Q: What surface of the target does this nanobody cover?

A: It covers a mostly helical patch of acyl carrier protein, where hydrophobic side chains lie among polar and charged ones. Every structure and outcome here comes from computation, with nothing measured experimentally.

Q: These are the sequences, numbered sequentially along each chain instead of by an antibody scheme.

Target: MSSQQVPSSLRDILADILEISPEEVTPELGVGTIDNWDSFRHLQAILAIEGEYGVQFDPSRIAELTTVSLIQAELVAKGATL

Starting nanobody: QVQLQESGGGLVQAGGSLRLSCTTSGRTSSIKIVSWFRQAPGEEREFVGAIIPEYGLTDYADSVKGRFTISRDNAKNTFYLQMNSLKTEDTAVYYCAANERPLRPRGLDADYWGQGTQVTVSS

A model of the two together, with the target as the first chain:
């Protein structure tokens, strides 16, 4: 699926942190599909996304948000407008 | 505003150890990442390591992995850089830096910088 399905601010945050092009940030992108998405970068991304959208993820769920599409769904569940 | 002050620098023999401190003050709850950098004479400032204080998770430059450790004081106002197995190549002014956004911990555009502390490793 296209990176155009990912909101631009989310796409740009992940592209910057993972050091990839924005076009590579697709809904299917995740920990299992890219090597440099380690624990440090995951928490870095979560904190940046919380700041951008004004939400707080449940700490017990952070480890479960392993793909872009899962992050998008959780943002919607927390009331963010995508 | 956040203020950072490094301390603990000095002269140490190669193979020795030294612990640097970065004391934070002001609106410290806004800090999302703390980083250490160093600058040797005639060189550009280079990344050493970073910590995400909320989670205690750390990342390091390859040149210091296994020798340097970043940690936080229980009072949460001070960050440490423990430097072990020091080499003459580690001689530099060491800086702590802080970012209010959790982006670019390796970049030279941090929101706040300390004034630096000199570490000199003699052979």
């Amino acid at each position: 699926m296209s990176s155009q399905q990912v909101p631009s601010s989310l796409r740009d945050i992940l592209a910057d942190i993972l050091e990839i092009s924005p076009e590579e940030v697709t809904p299917e992108l995740g920990v299992g599909t890219i090597d440099n998405w380690d624990s440090f970068r995951h928490l870095q991304a979560i904190l940046a996304i919380e700041g951008e959208y004004g939400v707080q993820f449940d700490p017990s769920r952070i480890a479960e948000l392993t793909t872009v599409s899962l992050i998008q769904a959780e943002l919607v569940a927390k009331g963010a407008t995508l | 505003q956040v203020q950072l002050q490094e301390s603990g620098g000095g002269l140490v023999q190669a193979g020795g150890s030294l612990r640097l401190s970065c004391t934070t003050s002001g609106r410290t709850s806004s800090i999302k990442i703390v980083s250490w950098f160093r600058q040797a004479p005639g060189e550009e400032r280079e990344f050493v390591g970073a910590i995400i204080p909320e989670y205690g998770l750390t990342d390091y430059a390859d040149s210091v992995k296994g020798r340097f450790t970043i940690s936080r004081d229980n009072a949460k106002n001070t960050f440490y850089l423990q430097m072990n197995s020091l080499k003459t190549e580690d001689t530099a002014v060491y800086y702590c830096a802080a970012n209010e956004r959790p982006l670019r911990p390796r970049g030279l555009d941090a929101d706040y910088w300390g004034q630096g502390t000199q570490v000199t490793v003699s052979s």

Each design is compared with the best so far, the reference. Might Leu57Val, in CDR2, be expected to bind more poorly than the start?

A: No, it is predicted to bind far better, and becomes the reference. Valine keeps leucine's contacts with target Phe40 and Leu43 but no longer reaches Ser39. That small difference does not explain so large a gain.

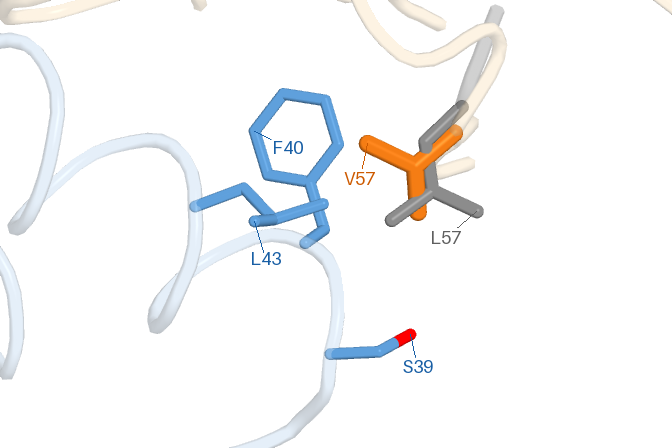
Leu57Val beside target Ser39, Phe40 and Leu43, with the old side chain gray, the new one orange and target residues blue. Throughout, dashed lines are the polar contacts of just the one model drawn; some don't hold up in repeat predictions, and the text doesn't count them.

Q: Does Tyr55Val, also in CDR2, leave binding better or worse?

A: Far worse, by prediction. Tyrosine lies against target Leu43 and Leu47, whereas valine only grazes Leu43. It is probably too short to cover this hydrophobic pair.

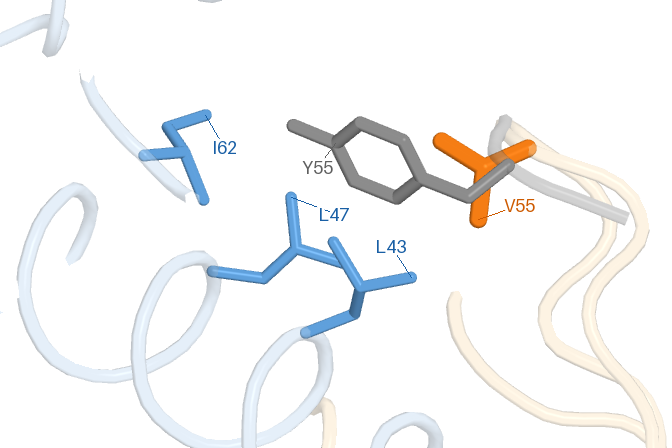
Tyr55Val with target Leu43, Leu47 and Ile62.

Q: Could Pro102Leu with Leu103Trp, in CDR3, boost binding?

A: No, a large drop is expected. Leu102 retains proline's backbone hydrogen bond to target Gln44 and its contacts with Leu47 and Ala48. Leu103 touches only target Ile17, while tryptophan adds Asp12, Ile13, Asp16 and Ala48. However, binder Arg104 loses its salt bridge to target Asp16, and binder Pro105 leaves target Phe40. The loop may be shifting, through either mutation or both.

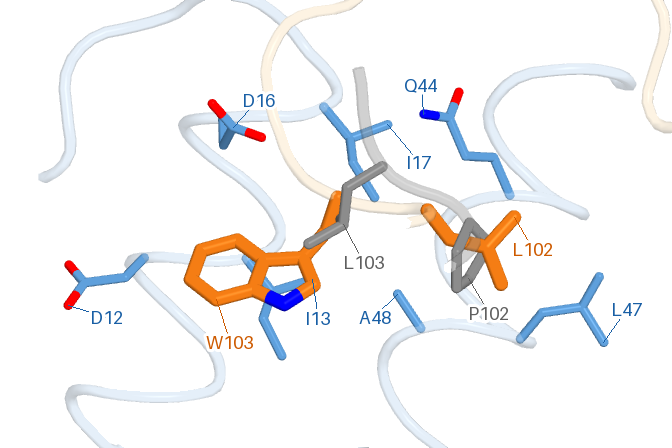
Pro102Leu and Leu103Trp with target Asp12, Ile13, Asp16, Ile17, Gln44, Leu47 and Ala48.

Q: Does pairing Ala50Gly in CDR2 with Pro102Leu make a better or a worse binder?

A: A much worse one is predicted. Ala50 normally rests against target Phe40, but this design has no reliable bound structure to inspect. Both mutations could loosen the backbone, and their effects cannot be separated.

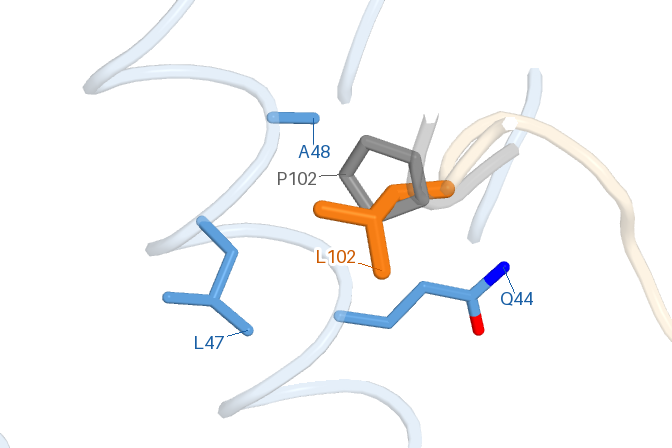
Pro102Leu with target Gln44, Leu47 and Ala48.

Q: What is the impact of Ile33Asn, in CDR1, on binding strength?

A: Computed strength is about the same, so the reference stays. Isoleucine only brushes target Gln44, while asparagine's amide sits against it and forms a hydrogen bond. Binder Pro102 also gains contact with that glutamine, but binder Leu103 loses target Ile17, perhaps offsetting the benefit.

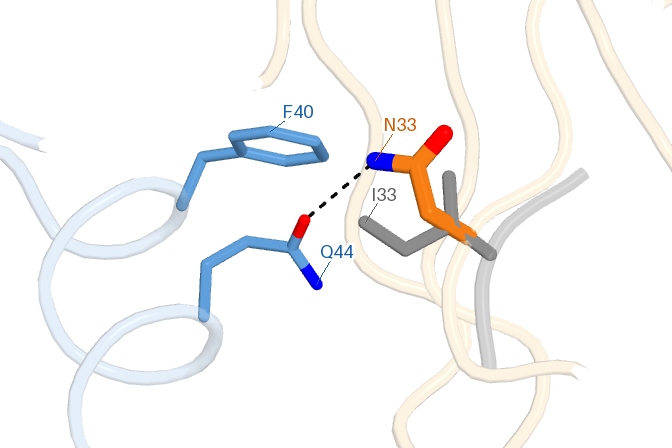
Ile33Asn with target Phe40 and Gln44.

Q: Does Ile52Trp, in CDR2, gain or lose affinity?

A: It loses a great deal of predicted affinity. Isoleucine nestles among target Phe40, Leu43 and Gln44. With tryptophan, no dependable binding arrangement emerges, which suggests that the large ring fits poorly there.

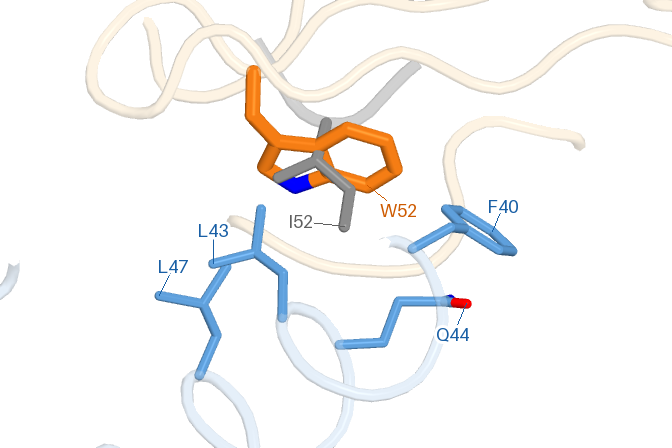
Ile52Trp with target Phe40, Leu43, Gln44 and Leu47.

Q: Might Tyr55Asp bind more poorly?

A: Yes, much poorer binding is expected. Aspartate keeps target Leu43 but loses Leu47, and brings a charge to a hydrophobic surface. Valine also loses that leucine, so tyrosine's reach seems important.

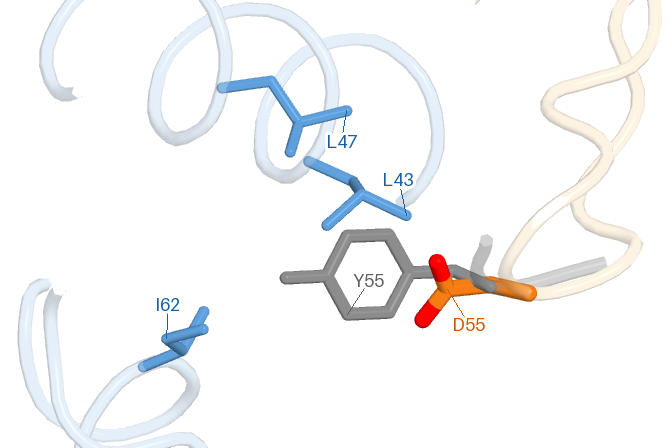
Tyr55Asp with target Leu43, Leu47 and Ile62.

Q: Tell me whether Ile52Phe binds better or worse than the reference.

A: Far worse, in the prediction. The binder cannot be placed with confidence, so what becomes of isoleucine's contacts with target Phe40, Leu43 and Gln44 is unknown. Even a single flat ring may be a poor match.

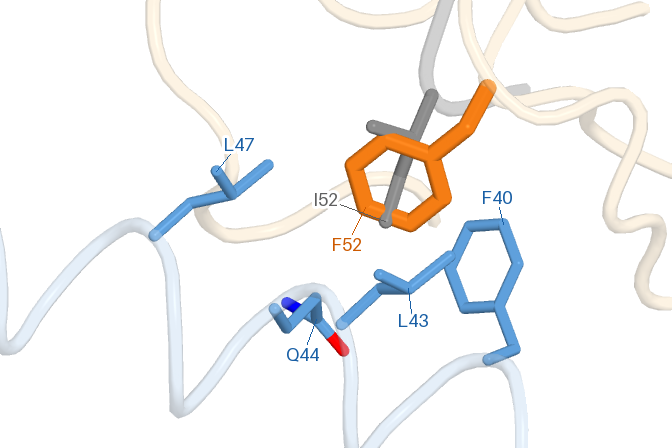
Ile52Phe with target Phe40, Leu43, Gln44 and Leu47.

Q: Could Ile52Tyr strengthen binding?

A: No, it is predicted to weaken it sharply. A hydroxyl could in principle bond to target Gln44, yet again no trustworthy complex appears. The site seems to prefer isoleucine's compact, branched shape.

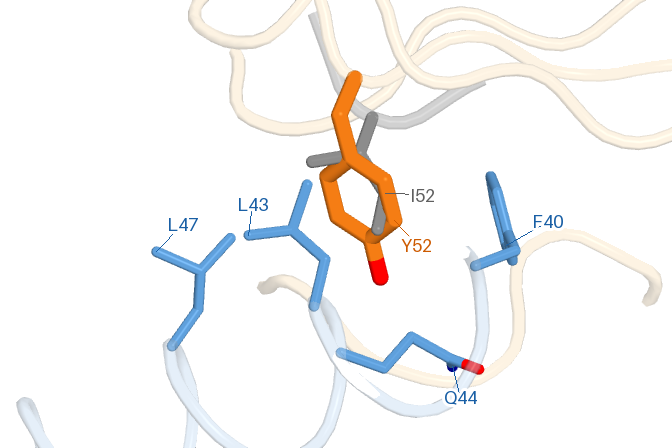
Ile52Tyr with target Phe40, Leu43, Gln44 and Leu47.

Q: Does Thr58Ala, in CDR2, make this a better or a worse binder?

A: A better one, as modelled, and it becomes the reference. Both threonine and alanine only skim target Phe40, so the contacts leave the gain unexplained.

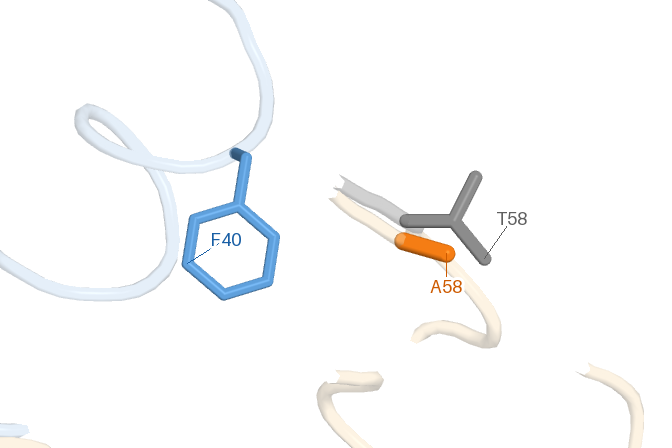
Thr58Ala with target Phe40.

Q: How do Ile51Trp in CDR2 and Pro105Met in CDR3 together affect binding strength?

A: Predicted strength decreases. Methionine keeps proline's contact with target Phe40. However, binder position 51 loses its faint touch on that ring, and binder Ala50 loses its contact too. Poorer enclosure of the ring may be the cost, despite a new backbone hydrogen bond between binder Arg104 and target Asp16. Neither mutation can be blamed alone.

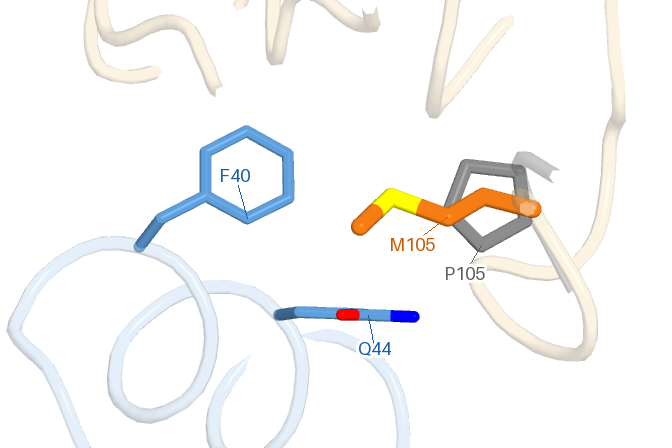
Pro105Met with target Phe40 and Gln44.

Q: Does Pro53Ala, in CDR2, gain or lose affinity?

A: Neither; computed affinity is about level, and the reference stands. Neither residue makes lasting contact with the target, which may explain the tolerance. Binder Val57 picks up target Ser39 without evident benefit.

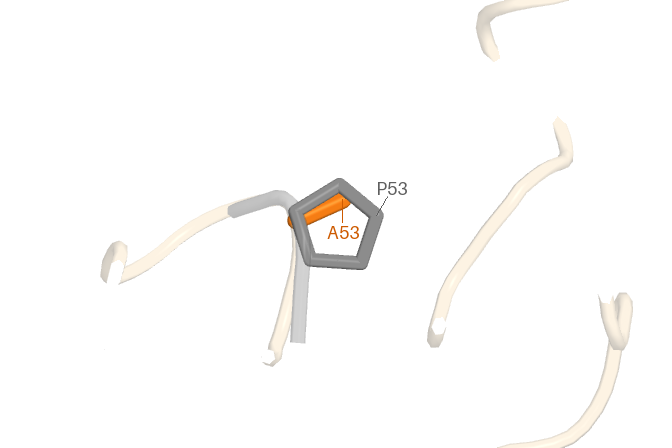
Pro53Ala, with no target residue near enough to draw.

Q: Might Tyr55Asn with Leu103Ile bind more poorly?

A: Yes, far poorer binding is expected, with no credible bound arrangement. In the reference, Tyr55 covers target Leu43 and Leu47, and Leu103 meets target Ile17. The earlier tyrosine replacements make position 55 the likelier cause, though Leu103Ile may contribute.

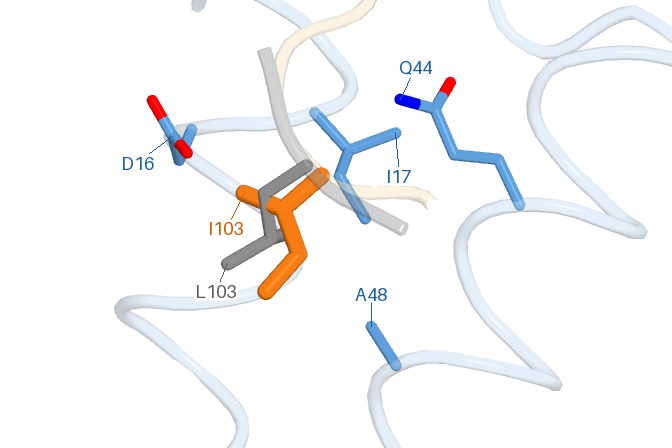
Leu103Ile with target Asp16, Ile17, Gln44 and Ala48.

Q: Do Asn99Phe and Leu103Phe, both in CDR3, leave binding better or worse?

A: Better, by prediction, and both enter the reference. Phe103 keeps leucine's contact with target Ile17 and adds Ile13 and Ala48, a nonpolar patch suited to an aromatic ring. Binder Ile33 also settles against target Gln44. Position 99 has no consistent target contact before or after, but it could act indirectly, so the credit belongs to the pair.

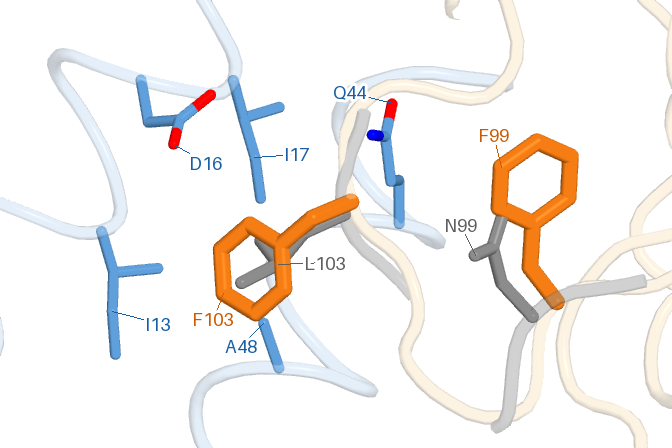
Asn99Phe and Leu103Phe with target Ile13, Asp16, Ile17, Gln44 and Ala48.

Q: Could Ile52Trp with Glu54Phe, in CDR2, boost binding?

A: No, predicted binding falls steeply, and the binder's placement is uncertain. Glu54 hardly touches target Leu47 in the reference, whereas Ile52 contacts target Phe40, Leu43 and Gln44. Ile52Trp is already damaging alone, and Glu54Phe does not rescue it.

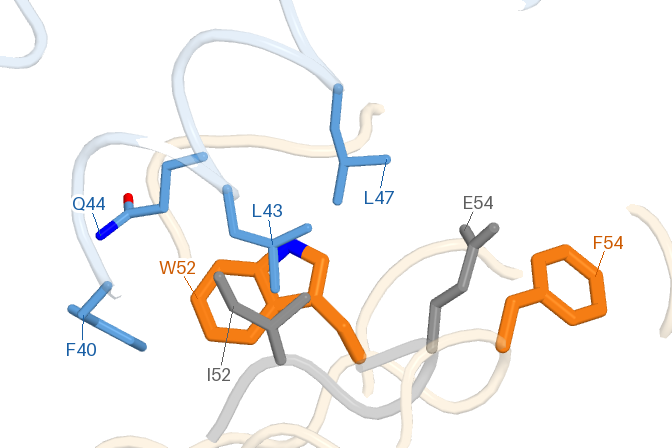
Ile52Trp and Glu54Phe with target Phe40, Leu43, Gln44 and Leu47.

Q: Does Val57Leu, restoring the starting residue, give a better or a worse binder?

A: Neither; it is predicted to be comparable, so valine stays. Leucine regains target Ser39 alongside Phe40 and Leu43, while target Gln44 trades contact with binder Ile52 for binder Pro105. Valine's earlier large advantage does not recur, so it may depend on the surrounding sequence.

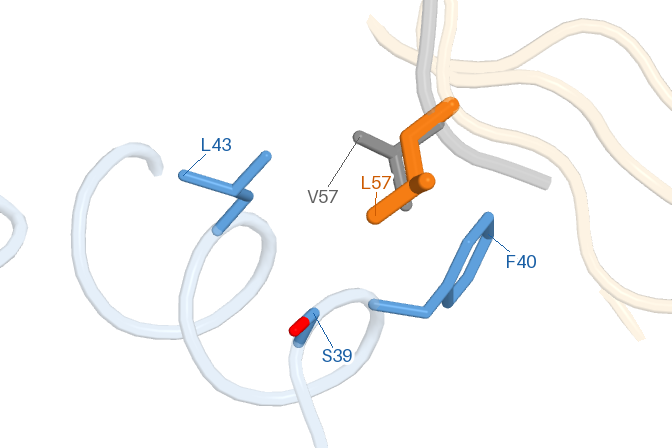
Val57Leu with target Ser39, Phe40 and Leu43.

Q: What does Val57Phe do to binding strength?

A: Modelled strength is essentially unaffected, and the reference holds. The ring keeps target Phe40 and Leu43 and adds Ser39. Binder Pro105 gains target Gln44, and binder Arg106 no longer lies near the similarly charged target Arg41. Those changes bring no net gain, but position 57 apparently has room for bulk.

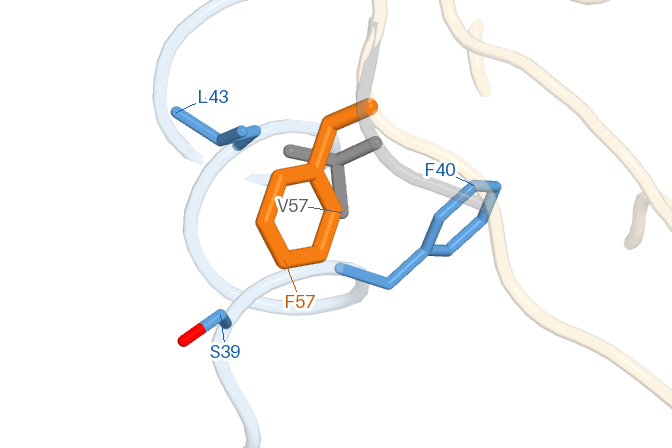
Val57Phe with target Ser39, Phe40 and Leu43.

Q: Does Ile52Asn with Asp59Glu, in CDR2, gain or lose affinity?

A: It loses heavily in predicted affinity, with no reliable complex. Asparagine puts a polar group where isoleucine meets target Phe40, Leu43 and Gln44. Asp59 touches target Phe40 near the negative Asp38, and glutamate keeps the same charge. Losing isoleucine is a plausible cause, though neither mutation is isolated.

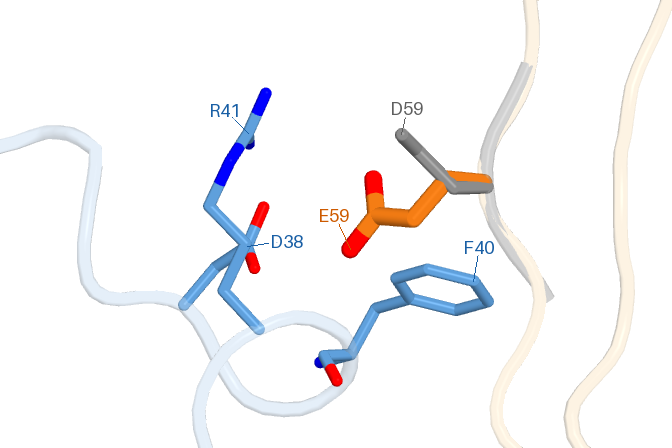
Asp59Glu, with the variant laid onto the earlier design's pose, beside target Asp38, Phe40 and Arg41.

Q: Which design is best overall?

A: The one carrying Leu57Val, Thr58Ala, Asn99Phe and Leu103Phe. It is predicted to bind far better than the start, with a confidently modelled interface.

Its sequence is: QVQLQESGGGLVQAGGSLRLSCTTSGRTSSIKIVSWFRQAPGEEREFVGAIIPEYGVADYADSVKGRFTISRDNAKNTFYLQMNSLKTEDTAVYYCAAFERPFRPRGLDADYWGQGTQVTVSS

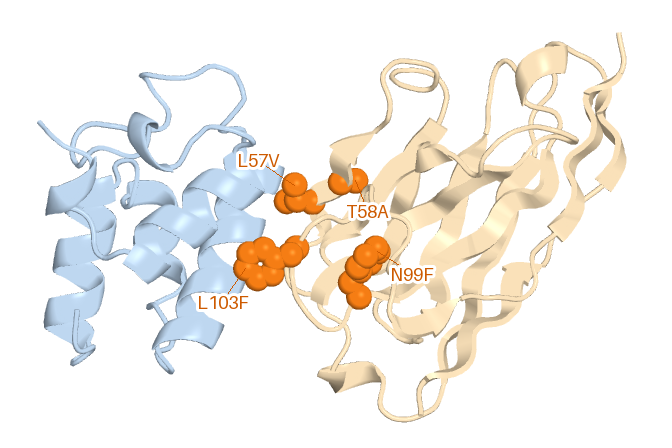
The final complex, with the target pale blue, the binder pale orange and side chains that differ from the start as orange spheres.

Q: What does this target want from a binder?

A: The predictions favor well-fitted hydrophobic cover for target Phe40, Leu43 and Leu47. In CDR2, that means branched Ile52 and the long aromatic Tyr55, with Ala50 alongside. Binder position 57 accepts valine, leucine or phenylalanine in the final setting, and alanine is preferred to threonine at 58.

In CDR3, they favor keeping Pro102, whose backbone bonds to target Gln44, Arg104 opposite target Asp16, and Pro105 against target Phe40. Phe103, introduced together with Phe99, extends the cover across target Ile13, Ile17 and Ala48.

They argue against aromatic rings at binder position 52 and short side chains at 55. Asn52, Leu102 and Trp103 are also suspect in the binder, though seen only in paired mutations. Extra contacts alone do not ensure better predicted binding, especially when existing ones are lost.